A minibinder against a lumazine-binding protein

The starting design was a 71-residue minibinder that laid its first strand alongside a strand of its target, a lumazine-binding protein from Pseudomonadota, and rested its helix against a target helix. The structures and binding effects here are all model predictions, and experiments might show otherwise.

Target sequence: MTSINEFELLYDIVQDYFDGLHYGDVEKLRSIFHADAFLKAPGSRRSLEQWLSAVASRPVPSQQGRSYDFKLLSIEVIKDQAMVKLECPLFEHRYIDFLGLLKEDGCWKIVTKMYTDLKAE

Starting binder: MKSELIVKITGIFPYEEDGEEKETPASLELWKYTDEDSEDGPEEIVLYVDVADNQREIFLTLLSFMLKALK

Predicted complex (target, then binder):
């Protein structure tokens, strides 16, 4: 069962996700993910902390003059489940992120991220 | 014809009918279509609405979130 409040909460998380990527804000990213979240792509499996370490160690898009070009492609909400698809241009990459979220104890958290780079060969 | 999803908002929404609380799926999808054979070919923006006729509040909810996503 979906209400207007759930979409508002999820939009805020999506905004925080985009901001976290663009400004390299590791603490903001940590706050919207479940600690046990896993990030997956073909040939790649990373824990949340492994991914956040990578975010912390790479160039920061805003400091490199990159445009804020993130897009919400789809959001589906059914009761305590949500699936979000995002387009995230980061440097020379064009990522499509598939985020799975759960609502637990009144709080939405990202529990899984699958992704692909449309520009990778 | 090439197609590109711009944004899709979807969910299962509560409504009341004859004193009972019920649920219905509903969605809005915004798509762009481009002619693959021409750089100057027509571009069409199409909004697909999957909301029951009597569910105006659900439609307005989806529309408000689509506007947020397009900002």
């Amino acid at each position: 069962m979906t209400s207007i409040n759930e979409f508002e909460l999820l939009y805020d998380i999506v905004q925080d996700y985009f901001d976290g990527l663009h400004y390299g804000d590791v603490e903001k990213l940590r706050s919207i993910f479940h600690a046990d979240a896993f990030l997956k792509a073909p040939g790649s499996r990373r824990s949340l902390e492994q991914w956040l370490s990578a975010v912390a160690s790479r160039p920061v898009p805003s400091q490199q003059g990159r445009s804020y070009d993130f897009k919400l492609l789809s959001i589906e909400v059914i009761k305590d489940q949500a699936m979000v698809k995002l387009e995230c241009p980061l440097f020379e990459h064009r990522y499509i992120d598939f985020l799975g979220l759960l609502k637990e104890d009144g709080c939405w958290k990202i529990v899984t991220k699958m992704y692909t780079d449309l520009k990778a060969e | 014809m090439k197609s590109e999803l711009i944004v899709k908002i979807t969910g299962i929404f509560p409504y009341e009918e004859d004193g009972e609380e019920k649920e219905t799926p509903a969605s809005l999808e915004l798509w762009k279509y481009t002619d693959e054979d021409s750089e100057d070919g027509p571009e069409e923006i199409v909004l697909y609405v999957d909301v029951a006729d009597n569910q105006r509040e659900i439609f307005l909810t989806l529309l408000s979130f689509m506007l947020k996503a397009l900002k």

On the binder's strand, Lys8, Thr10 and Ile12 formed a ladder of backbone hydrogen bonds with target Leu73, Ile75 and Val77, while Ile9 and Phe13 met target Phe7. On its helix, Thr61 touched target Ile4, Phe65 covered target Phe7 and Tyr11, and Lys68 and Ala69 reached target Tyr11 and Leu72, respectively. Each mutant was made from the best design so far, and only improvements were carried forward.

1. With S38D and D50N in place, the binder appeared to match the starting design in predicted binding. Neither position, one in a loop and one in the third strand, had a steady target contact before or after, which probably explained why the changes in charge mattered little.

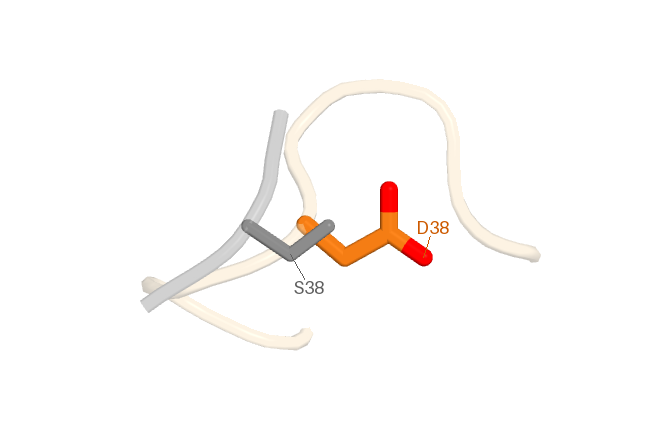
Close-up of S38D, with the old side chain gray and the new one orange; target residues, blue in other close-ups, are too distant to appear. In every panel, a dashed line is a polar contact in that particular model; only those that persist from model to model count as bonds in the text.

2. When F13Y was made, the binder was predicted to bind about equally well. The added hydroxyl made this first-strand ring more polar, and it exchanged target Phe7 for Ser3, while binder Phe65 lost touch with target Tyr11. The mutation was not kept.

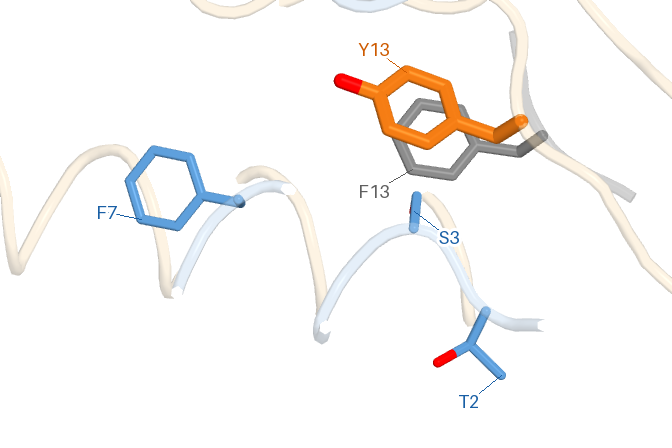
F13Y beside target Thr2, Ser3 and Phe7.

3. For F65K, M66F and K68E, all in the helix, the modelled interface was worse than that of the starting design. The mutant could not be placed reliably. Binder Phe65 and Lys68 had both leaned on target Tyr11, whereas Met66 had no steady contact. Replacing an aromatic ring with a charge was a plausible cause, though the mutations were not separated.

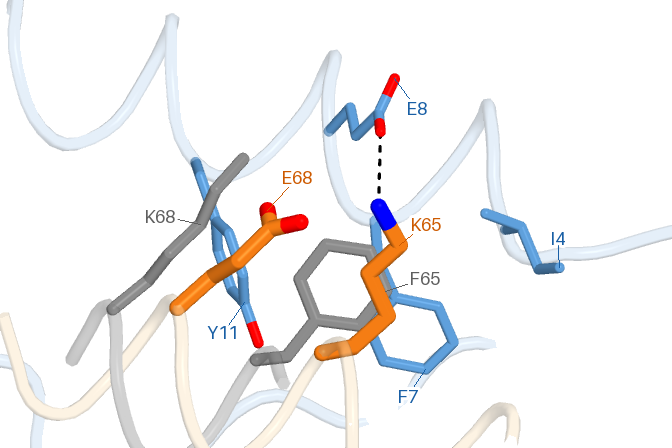
F65K and K68E with target Ile4, Phe7, Glu8 and Tyr11.

4. With I6Y in the first strand, the binder was predicted to underperform the starting design. Ile6 had only grazed target Leu72 and Leu73, yet the tyrosine mutant had no dependable binding arrangement. Such light contacts did not explain the loss.

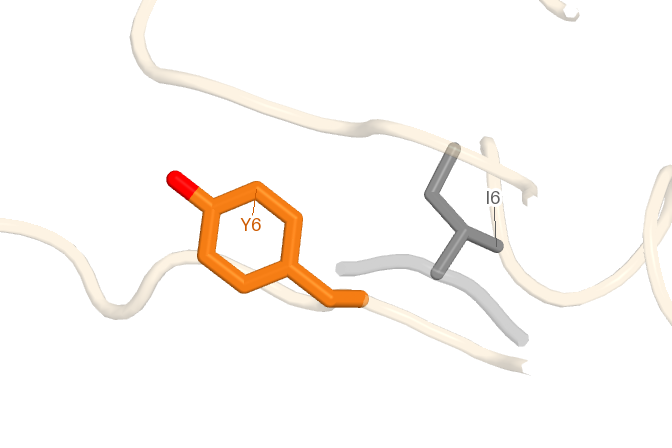
I6Y overlaid on the earlier design's pose, with no target residue near enough to draw.

5. Given I6S, I9S and I12K, the binder was expected to bind worse, and its position on the target became uncertain. Binder Ile9 had nestled against target Phe7 and Ile75, and Ile12 against target Ile78. Making all three strand residues polar probably removed useful hydrophobic surface.

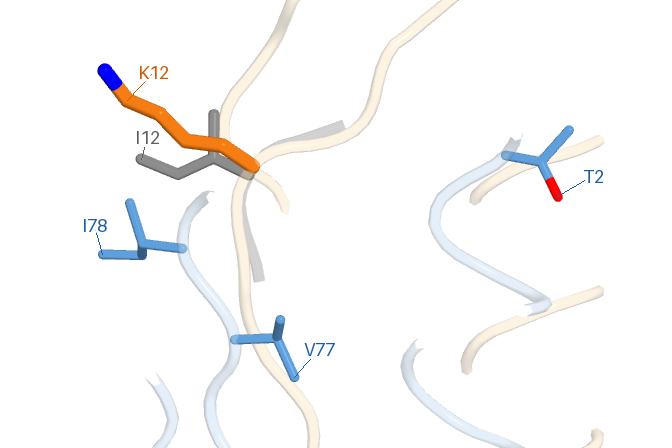
I12K near target Thr2, Val77 and Ile78.

6. For V7L and T10S, the computed interface was far better than that of the starting design, and this mutant became the best design so far. Binder Val7 had only brushed target Leu72 and Leu73; the longer leucine settled against Leu72. Farther along the strand, Ser10 kept the backbone hydrogen bonds but gave up threonine's contact with target Glu76, and binder Ala69 gained target Tyr11. Better hydrophobic fit may have helped, but neither mutation was tested alone.

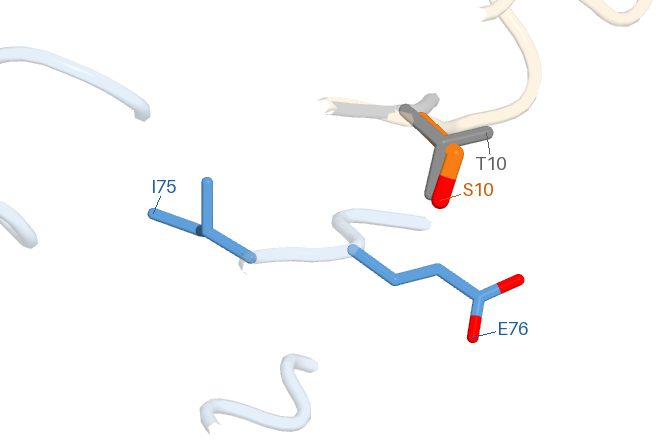
T10S beside target Ile75 and Glu76.

7. With E4R and L7S in place, predicted binding fell far below that of the best design so far. No trustworthy complex emerged. In the first strand, binder Glu4 had formed a salt bridge with target Lys71, which arginine would tend to repel, and serine offered target Leu72 little of leucine's nonpolar bulk. Either change could have hurt.

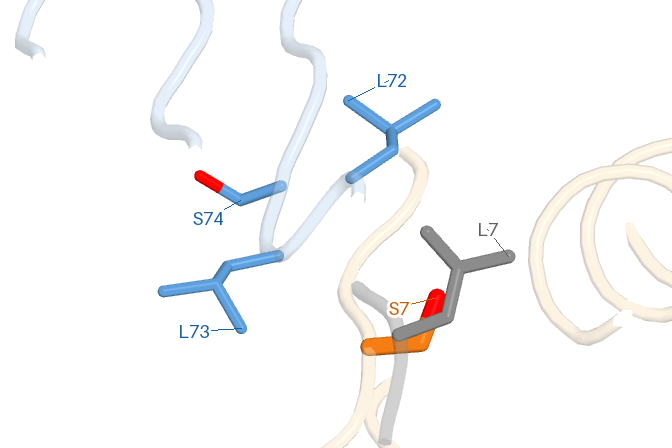
L7S with target Leu72, Leu73 and Ser74.

8. When L5Q, F65H and K68R were made, the binder was predicted to bind far worse. Gln5, in the strand, traded leucine's packing against target Leu73 for a hydrogen bond to its backbone. In the helix, His65 hydrogen-bonded to the backbone of target Ile4 and touched Phe7 and Glu8 but lost Tyr11, while Arg68 added a salt bridge to target Asp12. The new polar contacts apparently could not make up for the lost hydrophobic ones.

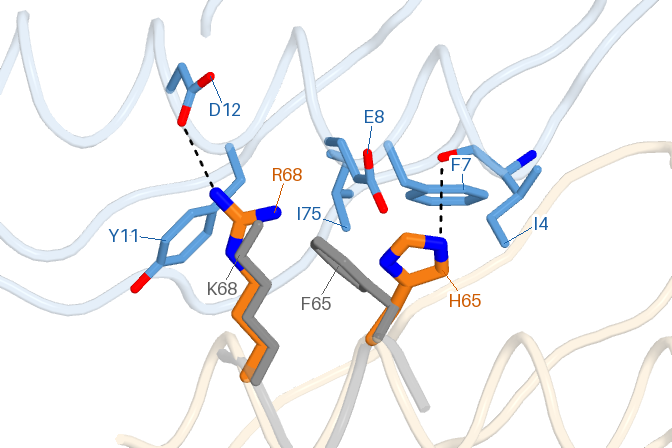
F65H and K68R among target Ile4, Phe7, Glu8, Tyr11 and Asp12.

9. For S10K, the modelled interface was worse than that of the best design so far. Lysine preserved the strand's backbone bonds to target Ile75 and Val77 and also lay against target Glu76. That pairing of opposite charges looked attractive, so the contacts left the result unexplained.

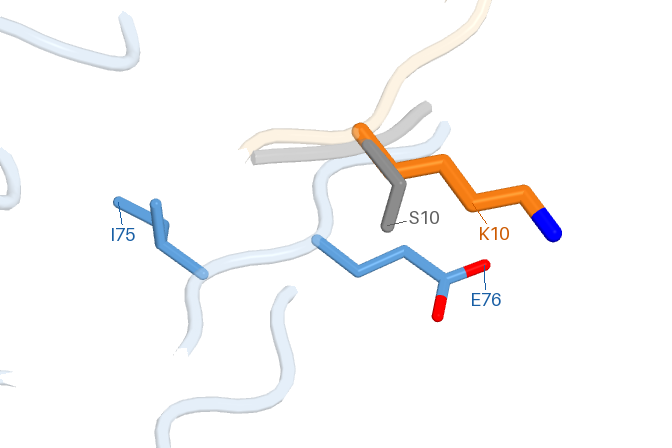
S10K beside target Ile75 and Glu76.

10. Carrying K8I, S10N and F13E, the binder was predicted to trail the best design so far by a wide margin. How it would sit was unclear. Binder Lys8 and Ser10 had supplied rungs of the backbone ladder, and Phe13 had touched target Ser3 and Phe7. Asparagine's poor fit to strands, or a charge near Phe7, may have contributed.

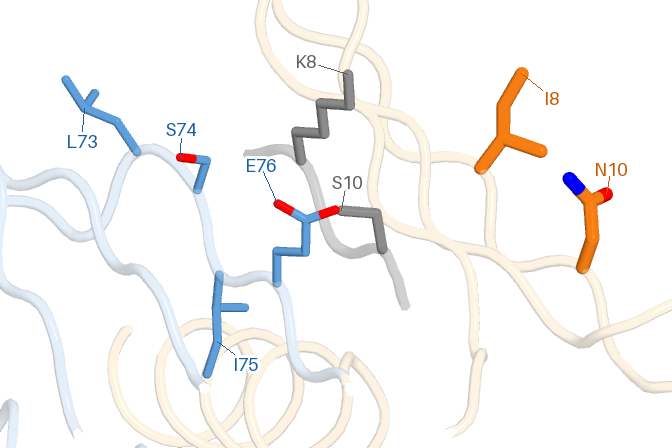
K8I and S10N overlaid on the earlier design's pose, with target Leu73 through Glu76.

11. Once A69V was made, the binder was expected to bind better, and the mutation was carried forward. Alanine at this helix position had touched target Tyr11; valine reached both Tyr11 and Leu72. Binder Phe65 also gained target Ile4, although Lys68 lost target Tyr11. The extra methyl groups seemed to fill space between the target's helix and strand.

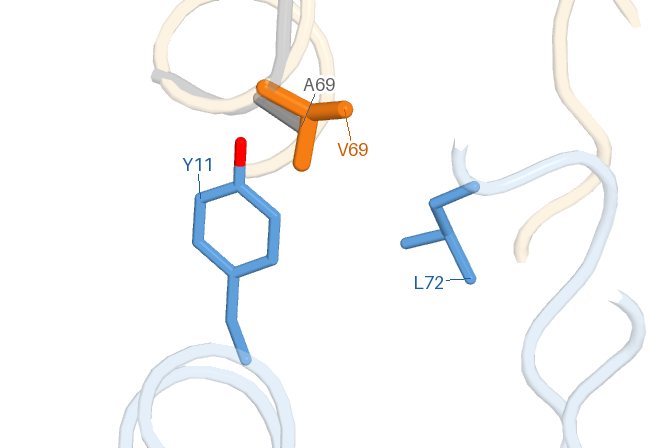
A69V with target Tyr11 and Leu72.

12. For L62R, the computed interface was far worse than that of the best design so far. Leu62, in the binder's helix, had rested on target Phe7, and the mutant found no convincing placement. A long, charged side chain was probably hard to accommodate in that hydrophobic patch.

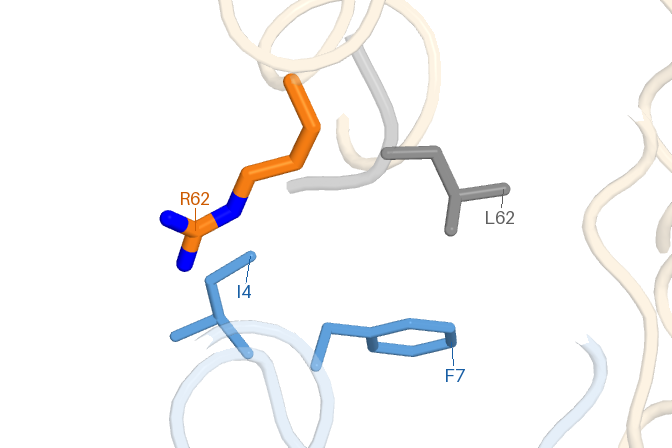
L62R overlaid on the earlier design's pose, near target Ile4 and Phe7.

13. With K8Q and F13T in place, predicted binding roughly matched that of the best design so far, and neither was kept. Gln8 retained lysine's backbone bonds and its contact with target Ser74. Thr13 lost the ring's contacts with target Thr2 and Phe7, while binder Lys68 regained target Tyr11. The ring therefore seemed dispensable, at least in this combination.

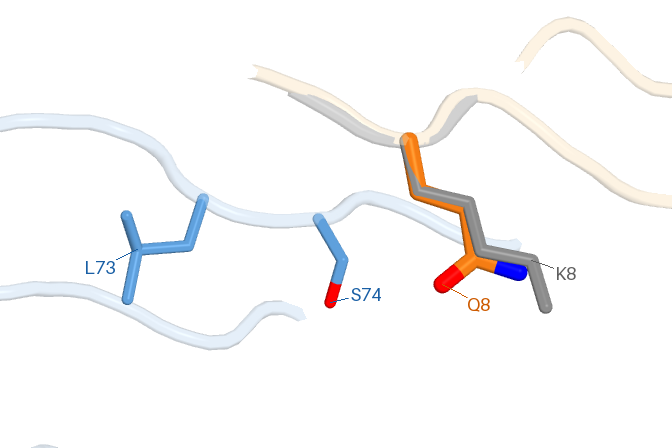
K8Q beside target Leu73 and Ser74.

14. When I9V, T61S and K71Q were made, the binder was predicted to bind better, and this became the best design so far. In the strand, the shorter Val9 kept target Ile75 but no longer reached Phe7. Ser61 still met target Ile4 from the helix, and loop position 71 had no steady contact either way. Smaller side chains may have eased the fit, but the contacts did not reveal which mutation helped.

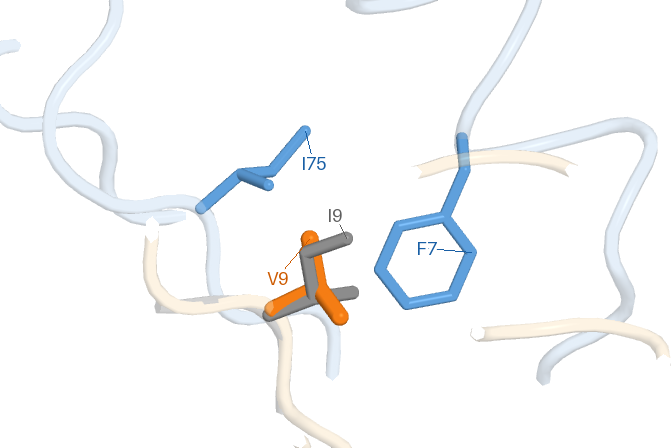
I9V with target Phe7 and Ile75.

15. For I45T, the modelled interface was about equal to that of the best design so far, which stayed unchanged. Neither isoleucine nor threonine at this third-strand position engaged the target steadily, consistent with the neutral result.

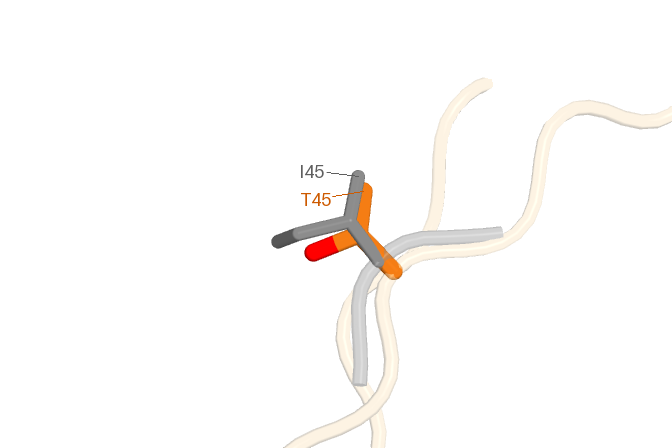
I45T, with no target residue close enough to show.

16. With I12T in place, the binder appeared level with the best design so far in predicted binding, and Ile12 stayed. Threonine, also beta-branched, maintained the backbone bond to target Val77 and the contact with Ile78. The binder lost contacts with target Met1 and Thr2 and gained one with Ser3, suggesting that the details at this tip mattered little.

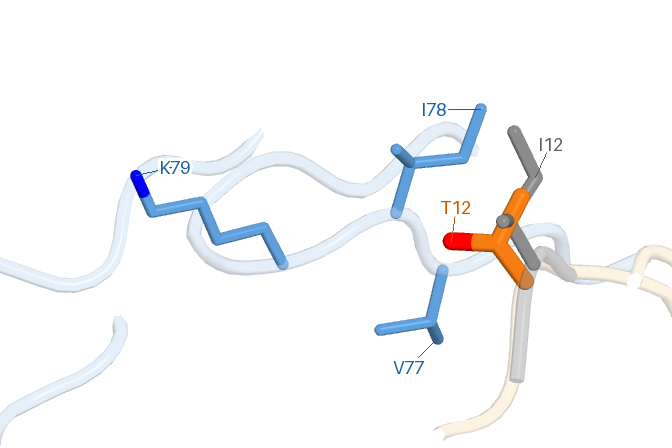
I12T near target Val77, Ile78 and Lys79.

17. Given I12V and F65D, the binder was expected to bind far worse. Val12 held the same target partners as threonine had. Binder Phe65, however, had spanned target Ile4, Phe7, Glu8, Tyr11 and Ile75, and aspartate reached only Phe7. Binder Phe13 and Leu62 also came away from that ring. A short acid in a largely nonpolar site was the likelier cause, though it was not tested alone.

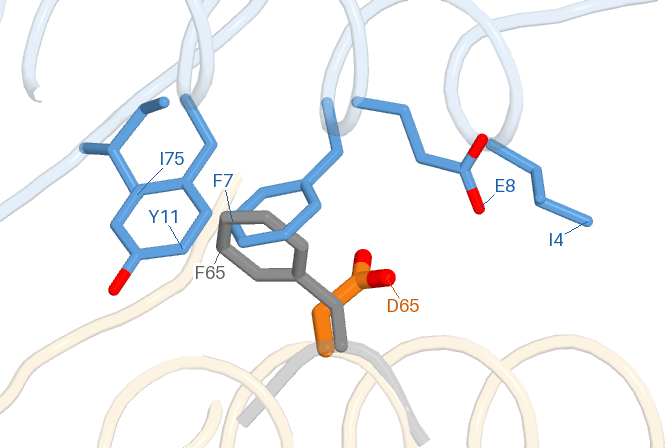
F65D among target Ile4, Phe7, Glu8, Tyr11 and Ile75.

18. For G11E and E23D, the computed interface was far worse than that of the best design so far, and the binding geometry was left in doubt. Binder Gly11, in the first strand, had just skimmed target Val77, while Glu23, in the second, had no steady contact. There may have been no room for glutamate at position 11, but the contacts could not establish that.

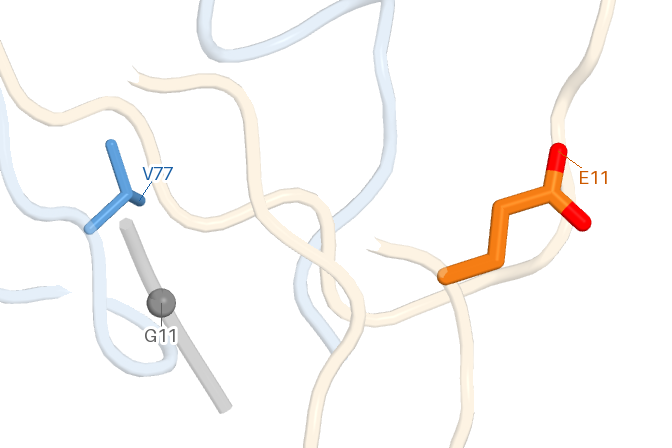
G11E overlaid on the earlier design's pose, beside target Val77.

The best design overall was mutant 14, carrying V7L, I9V, T10S, T61S, A69V and K71Q. It ranked far above the start, and its interface was predicted with confidence.

Final binder: MKSELILKVSGIFPYEEDGEEKETPASLELWKYTDEDSEDGPEEIVLYVDVADNQREIFLSLLSFMLKVLQ

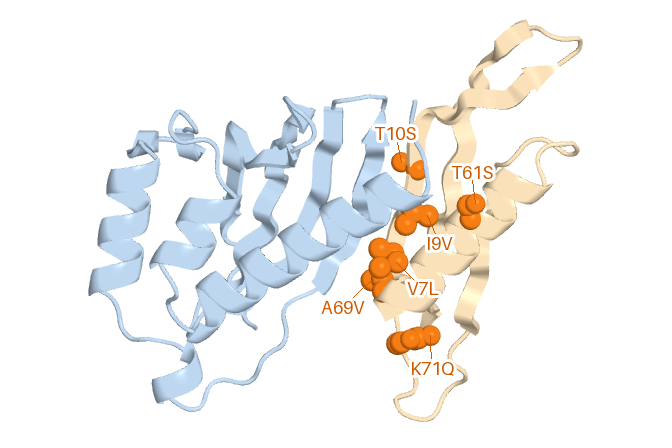
The whole final complex, with the target pale blue, the binder pale orange and side chains that differ from the start as orange spheres.

Against this target, the predictions favored a paired strand backed by hydrophobic packing. Binder positions 8, 10 and 12 supplied backbone bonds to target Leu73, Ile75 and Val77. Position 8 accepted lysine or glutamine, position 12 accepted isoleucine or threonine, and position 10 did better with serine than lysine. The best combination set Leu7 against target Leu72 and Val9 against target Ile75.

On the binder's helix, the predictions favored a small residue at 61 beside target Ile4, leucine at 62 against target Phe7, phenylalanine at 65 across target Phe7 and Tyr11, and valine at 69 between target Tyr11 and Leu72. They disfavored arginine at 62 and tyrosine at 6. Judging only from combined mutations, they also argued against polar or charged residues at 5, 7, 9 and 65, a reversed charge at 4, and glutamate in place of Gly11.